The target is an ArnR1-like winged helix-turn-helix domain-containing protein from Myxococcota, possibly one domain of a longer chain.

Target sequence: MNGFADTQALPLLRLIVELRDADIPSNAVYLAAVSEYDHDAIDACLALLEAEQLICWSARGEQWTPTLRGLAIALNLPSFELGKPSFASSSSVKVA

Its site combined nonpolar helical residues, including L15, L19, Y30, A33 and V34, with the acidic E18 and loops bearing I24, E36 and E81. The binder was an antibody Fv.

Starting design: VH: EVQLVESGGGLVQPGGSLRLSCAASGYNLSSKMLHWVRQAPGKGLEWVGYNIPDAGVTNYNEKFKGRFTISSDKSKNTAYLQMNSLRAEDTAVYYCSRVGYFLSSAYWGQGTLVTVSS VL: DIQMTQSPSSLSASVGDRVTITCRASQAIGLILAWYQQKPGKAPKLLIYSASSLKTGVPSRFSGSGSGTDFTLTISSLQPEDFATYYCQELTLETSTFGQGTKVEIK

Binder residues carry H: (heavy) or L: (light), target residues have no prefix, and numbering is sequential along each chain. All structures and outcomes were predicted by a model, and none was tested by experiment.

The first variant combined H:A55G, at a residue grazing V29 and Y30, with H:Y101L, at a CDR-H3 tyrosine whose backbone hydrogen-bonded to V34. Predicted binding was essentially unchanged, and the starting sequence remained the working design. The leucine packed against I24 and V34 but lacked the backbone bond, perhaps an even trade.

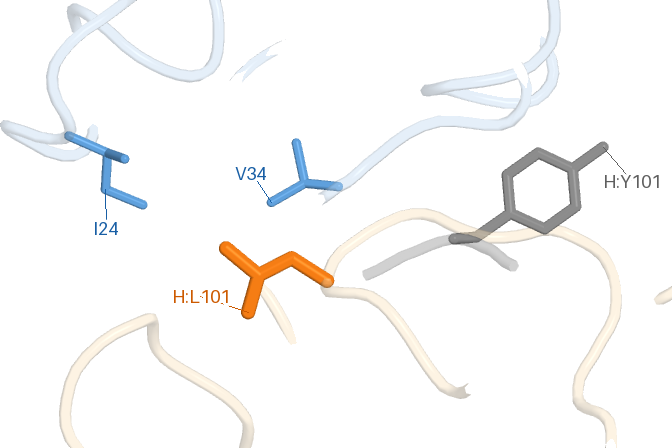
H:Y101L near I24 and V34, with the old binder overlaid on the new pose (old side chain gray, new orange, target residues blue). In every panel, a dashed line is a polar contact in that particular model; the description keeps to bonds found in a majority of the models.

H:Y101V replaced the same tyrosine, while L:T56N replaced a threonine hydrogen-bonded to E81. Computed binding went up, and this became the working design. The valine kept the V34 backbone bond and packed against L15, V34 and L82, and the asparagine still bonded to E81. Adding nonpolar contact without sacrificing the bond plausibly helped, though neither substitution was tried alone.

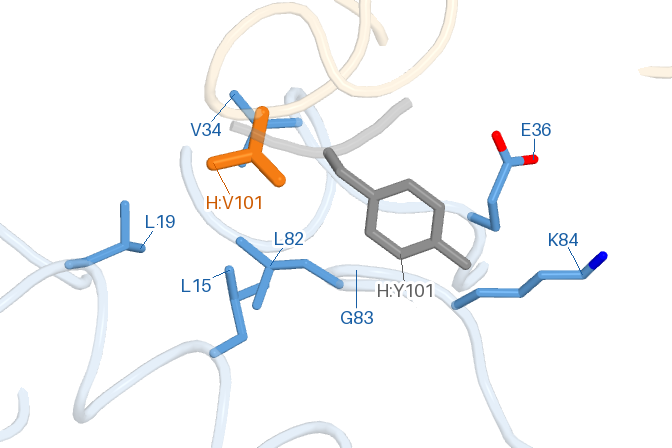
H:Y101V amid L15, L19, V34 and L82.

H:G100R and H:S104N enlarged CDR-H3 residues that only brushed V34 and L82, respectively. Predicted binding fell sharply, and no reliable complex emerged. Arginine may have crowded the loop or disfavored a conformation open to glycine.

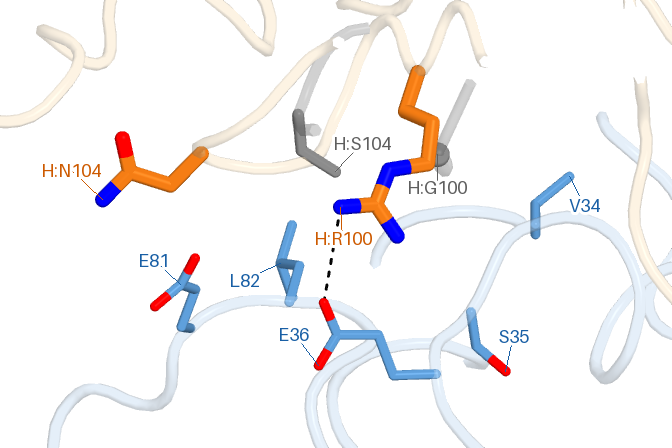
H:G100R and H:S104N near V34, E36 and L82.

H:K32M replaced a CDR-H1 lysine that packed on A33 and hydrogen-bonded to the backbones of A32, S35 and Y37; H:A55I enlarged a residue skimming V29. Computed binding dropped steeply, leaving the pose uncertain. Lysine's ammonium group can serve several carbonyls at a helix end, which methionine cannot.

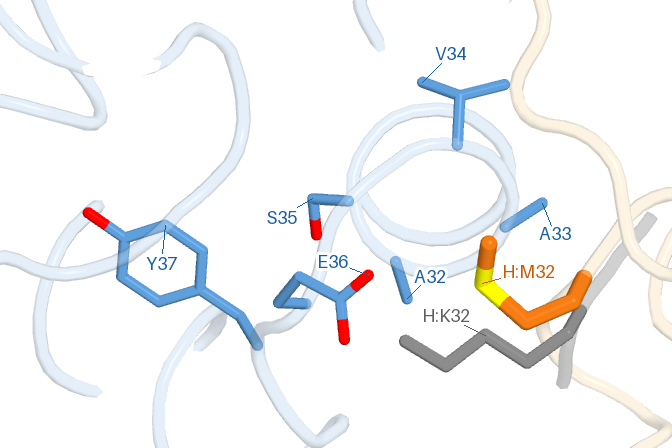
H:K32M overlaid on the earlier pose, beside A32, S35 and Y37.

H:K32S changed that lysine again, together with H:F102R, at a phenylalanine resting against E18, L19, A22, I24 and L82. Predicted binding was greatly reduced, with no dependable placement. Serine was probably too short to bridge the carbonyls, and arginine brought charge to a largely nonpolar patch.

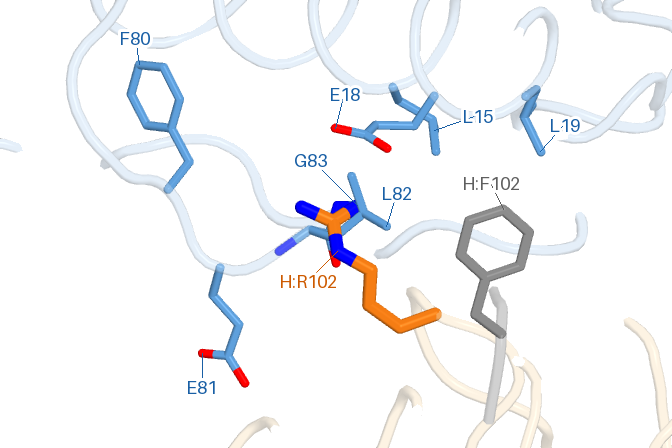
H:F102R overlaid on the earlier pose, near L15, E18, L19 and L82.

H:D54Y altered an aspartate at the edge of V29, and H:Y107H a tyrosine that packed against and hydrogen-bonded to E36. Computed binding went down. The new tyrosine reached H39, but the histidine made no lasting contact, and the H:R98 salt bridge to E36 and the H:S31 backbone bond to A33 disappeared. Releasing E36 likely cost more than the new packing returned.

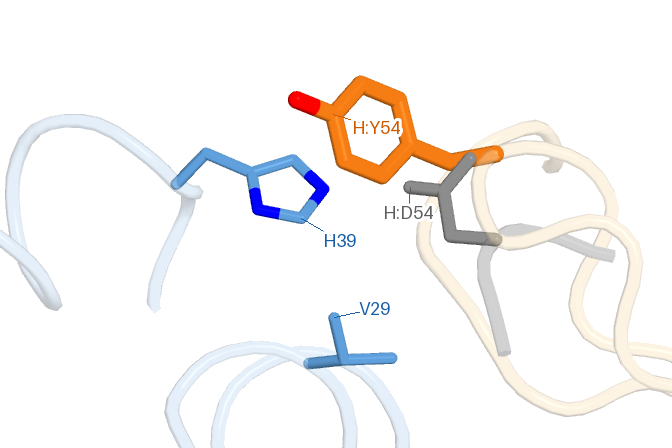
H:D54Y beside V29 and H39.

H:I52L reshaped a side chain lying on Y30 and A33, while L:N56R replaced a hydrogen-bond partner of E81. A large fall in predicted binding followed, and the pose was unresolved. The contacts offered no explanation, since both substitutions looked chemically compatible with their neighbors.

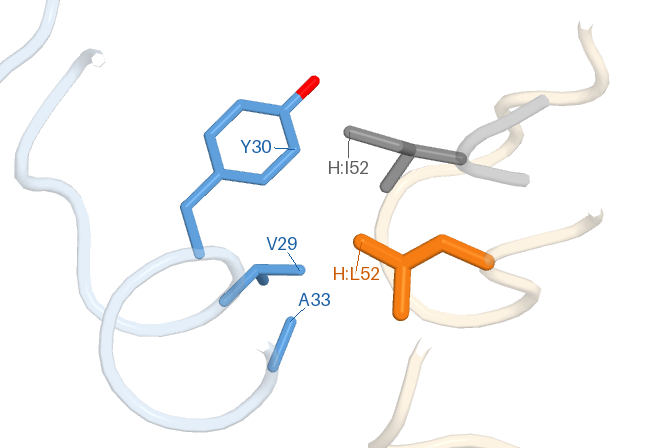
H:I52L near V29, Y30 and A33.

H:F102P removed the ring from the patch around L19 and I24, and H:Y107R replaced the tyrosine holding E36. Computed binding went far down, without a trustworthy pose. Proline may have distorted CDR-H3, and a charge complementary to E36 was not enough to rescue the pair.

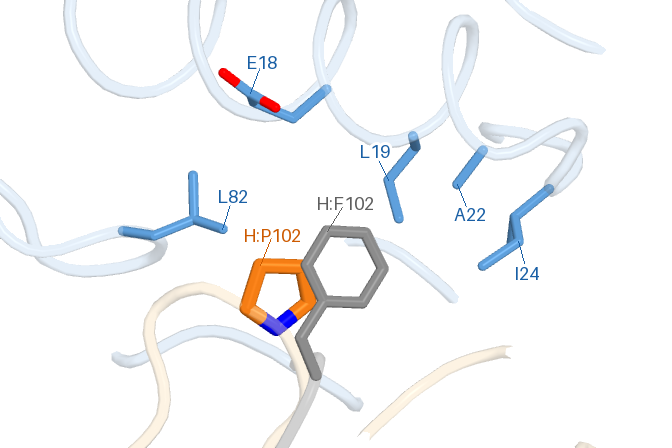
H:F102P overlaid on the earlier pose, among E18, L19, A22, I24 and L82.

H:S31Q and H:M33T changed two residues whose backbones hydrogen-bonded to A33. Predicted binding was much reduced, and the Fv could not be placed with confidence. Such bonds require no particular side chain, so any harm may have come through loop shape.

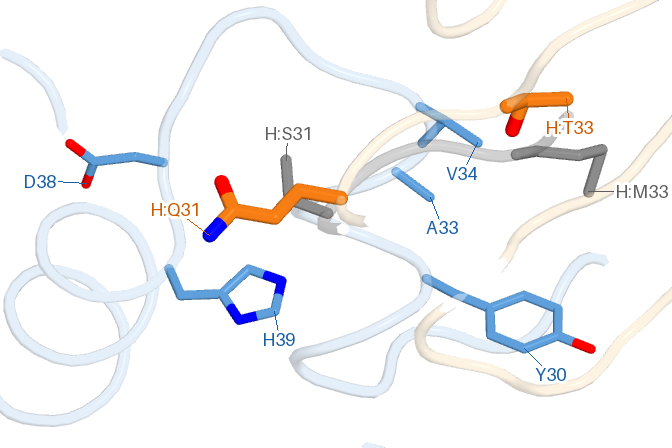
H:S31Q and H:M33T around Y30, A33 and V34.

H:M33L revisited that methionine, paired with H:D54S at the aspartate near V29. Again computed binding fell heavily and no clear pose formed. Both replacements for the methionine were branched, hinting that its slender, flexible chain fitted better, although neither was isolated.

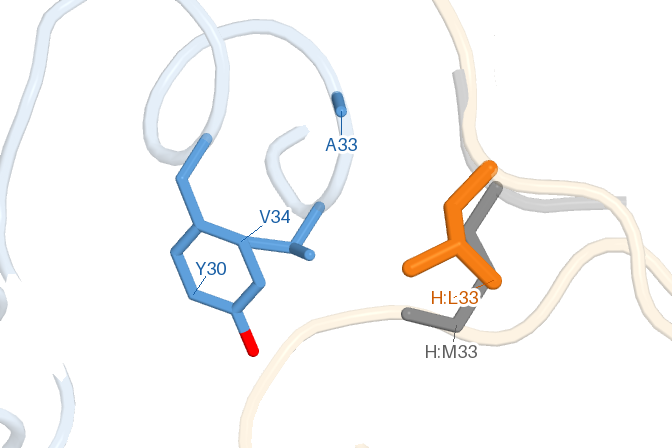
H:M33L near Y30, A33 and V34.

H:R98G removed the arginine that bonded to the S35 backbone and formed a salt bridge with E36, while H:F102N made the phenylalanine by L19 and I24 small and polar. Predicted binding improved, giving a new working design with a shifted pose. The glycine had no stable contact, but the asparagine packed on L15, hydrogen-bonded to E18 and took over the V34 backbone bond from H:V101. H:V99 now packed on V34 and H:L103 on I24, and H:G100 formed a backbone bond with E36. This reseating of CDR-H3 apparently outweighed the lost salt bridge.

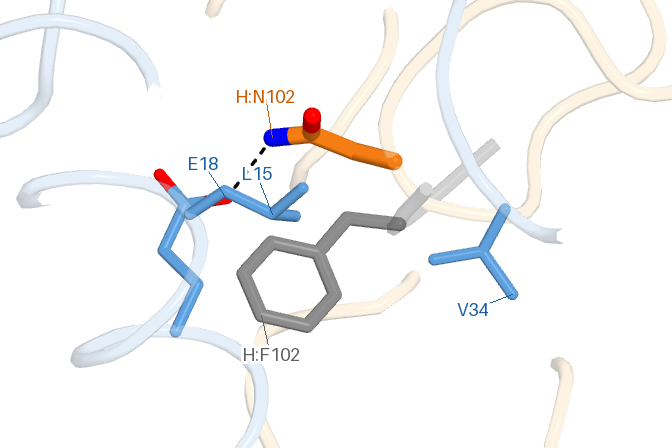
H:F102N with L15, E18 and V34, the old binder overlaid on the new pose.

H:N102S shortened the asparagine touching L15, E18 and V34, and H:S105P replaced a serine with no persistent target contact. Computed binding decreased sharply as the pose moved. The new serine retained only the E18 bond, and the proline made no steady contact. H:L103 also lost its backbone bond to V34, and H:K32 its bond to Y37. Serine may have been too small to seat the loop.

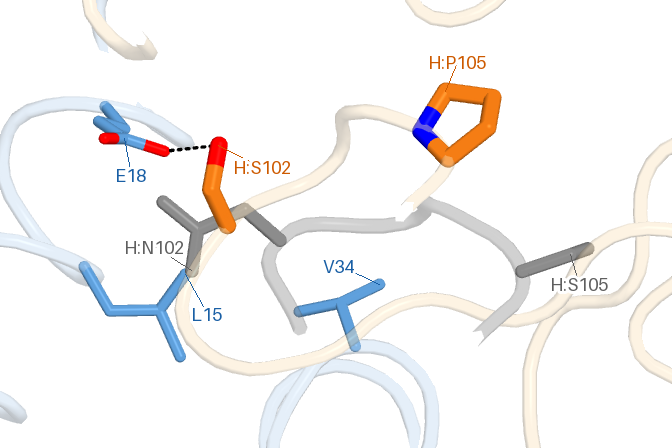
H:N102S and H:S105P with L15, E18 and V34.

H:I52M varied the contact with Y30 and A33, and H:L103I a leucine that packed on I24 and V34 and bonded to the V34 backbone. Predicted binding stayed about level, and the working design was retained. Methionine preserved both contacts, while isoleucine exchanged I24 for L19. In the shifted pose, L:I32 gained packing on E18, perhaps helping to offset backbone bonds lost at H:G100 and H:N102.

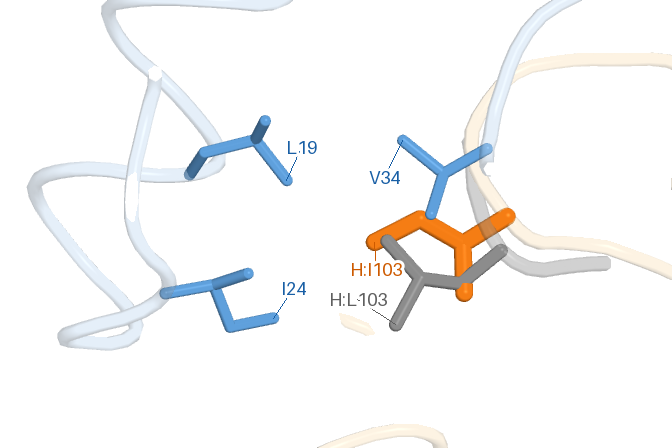
H:L103I among L19, I24 and V34.

H:Y107K and L:S50R put positive charges in place of hydrogen-bond partners of E36 and E18, respectively. Predicted binding was reduced. The arginine packed on E18 and formed a salt bridge with D21, but the lysine hardly reached E36. H:G100 and H:L103 lost their backbone bonds and H:N102 left L15, suggesting that one new ion pair could not repay a loosened CDR-H3.

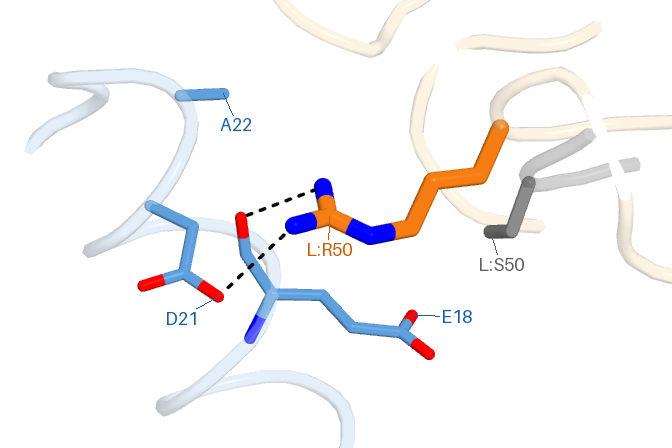
L:S50R near E18, D21 and A22.

H:G98R restored the original arginine and H:S105P reintroduced the proline, both at positions lacking stable target contact. Computed binding rose, and the working design took both substitutions. The E36 salt bridge returned and H:Y107 packed against E36, while the proline remained without a steady partner. The arginine was the likelier contributor, though proline may have stiffened the loop. In hindsight, the earlier gain probably came from H:F102N, and the steep loss with H:N102S and H:S105P from the serine.

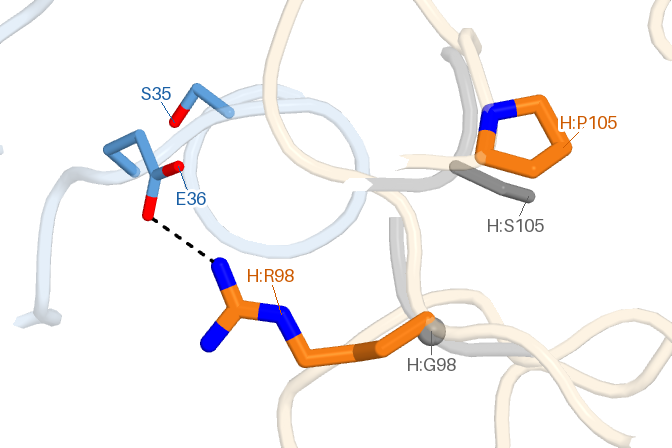
H:G98R and H:S105P near S35 and E36.

H:K32D reversed the charge facing the A32, S35 and Y37 backbones, and H:N102S again trimmed the asparagine at L15, E18 and V34. Predicted binding was far lower, with no credible pose. A carboxylate cannot donate hydrogen bonds to carbonyls, and the serine was already suspect.

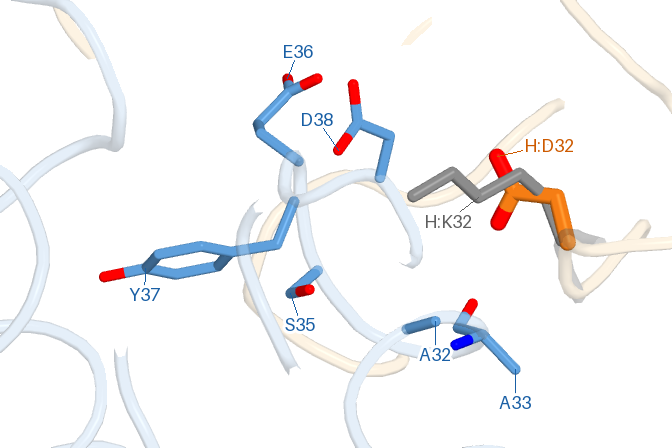
H:K32D overlaid on the earlier pose, by A32, S35 and Y37.

H:L103F enlarged the leucine on I24 and V34, and L:Y49W a framework tyrosine hydrogen-bonded to the F80 backbone. Computed binding declined. The phenylalanine added L19 packing but lost the V34 backbone bond, the tryptophan only skimmed F80 and E81, and L:K55 lost its salt bridge to E81. The extra bulk seemingly displaced polar contacts.

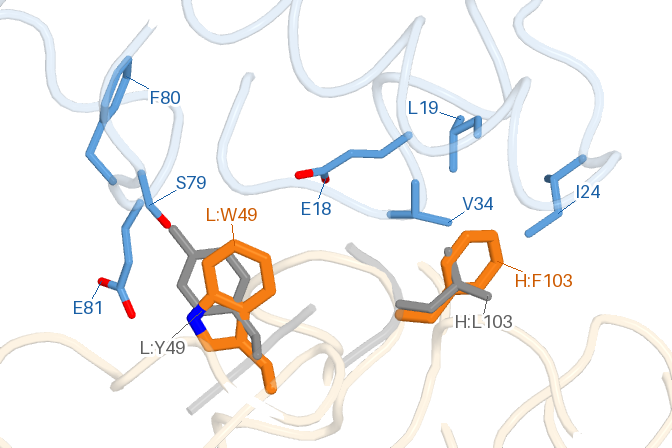
H:L103F and L:Y49W near L19, I24, V34, F80 and E81.

The best design overall was the variant that restored H:R98, differing from the start by H:Y101V, H:F102N, H:S105P and L:T56N. Its predicted binding was greatly improved, and its modelled interface was moderately confident.

Final design: VH: EVQLVESGGGLVQPGGSLRLSCAASGYNLSSKMLHWVRQAPGKGLEWVGYNIPDAGVTNYNEKFKGRFTISSDKSKNTAYLQMNSLRAEDTAVYYCSRVGVNLSPAYWGQGTLVTVSS VL: DIQMTQSPSSLSASVGDRVTITCRASQAIGLILAWYQQKPGKAPKLLIYSASSLKNGVPSRFSGSGSGTDFTLTISSLQPEDFATYYCQELTLETSTFGQGTKVEIK

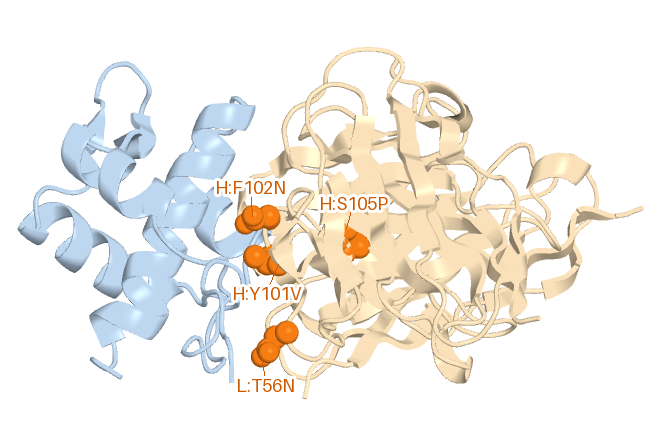
The final complex, with the target pale blue, the binder pale orange and side chains differing from the start as orange spheres.

The predictions favored a binder that gripped the target's backbone from A32 to Y37, using lysine at H:32 and main-chain bonds from H:M33, H:G100, H:N102 and H:L103. Asparagine at H:102 suited the meeting of L15 and E18, and arginine at H:98 with tyrosine at H:107 suited E36. Medium-sized nonpolar side chains at H:52, H:99, H:103 and L:93 covered I24, Y30, A33 and V34. On the light chain, hydroxyls at L:49, L:50 and L:53 bonded to F80, E18 and S79, while L:K55 and L:N56 held E81.

Although substitutions always came in pairs, the predictions argued against replacing H:K32, H:M33 or H:Y107, shortening H:N102, or adding bulk at H:100, H:103 or L:49. New packing or charge did not improve computed binding when it came at the cost of backbone hydrogen bonds, unless others formed in their place.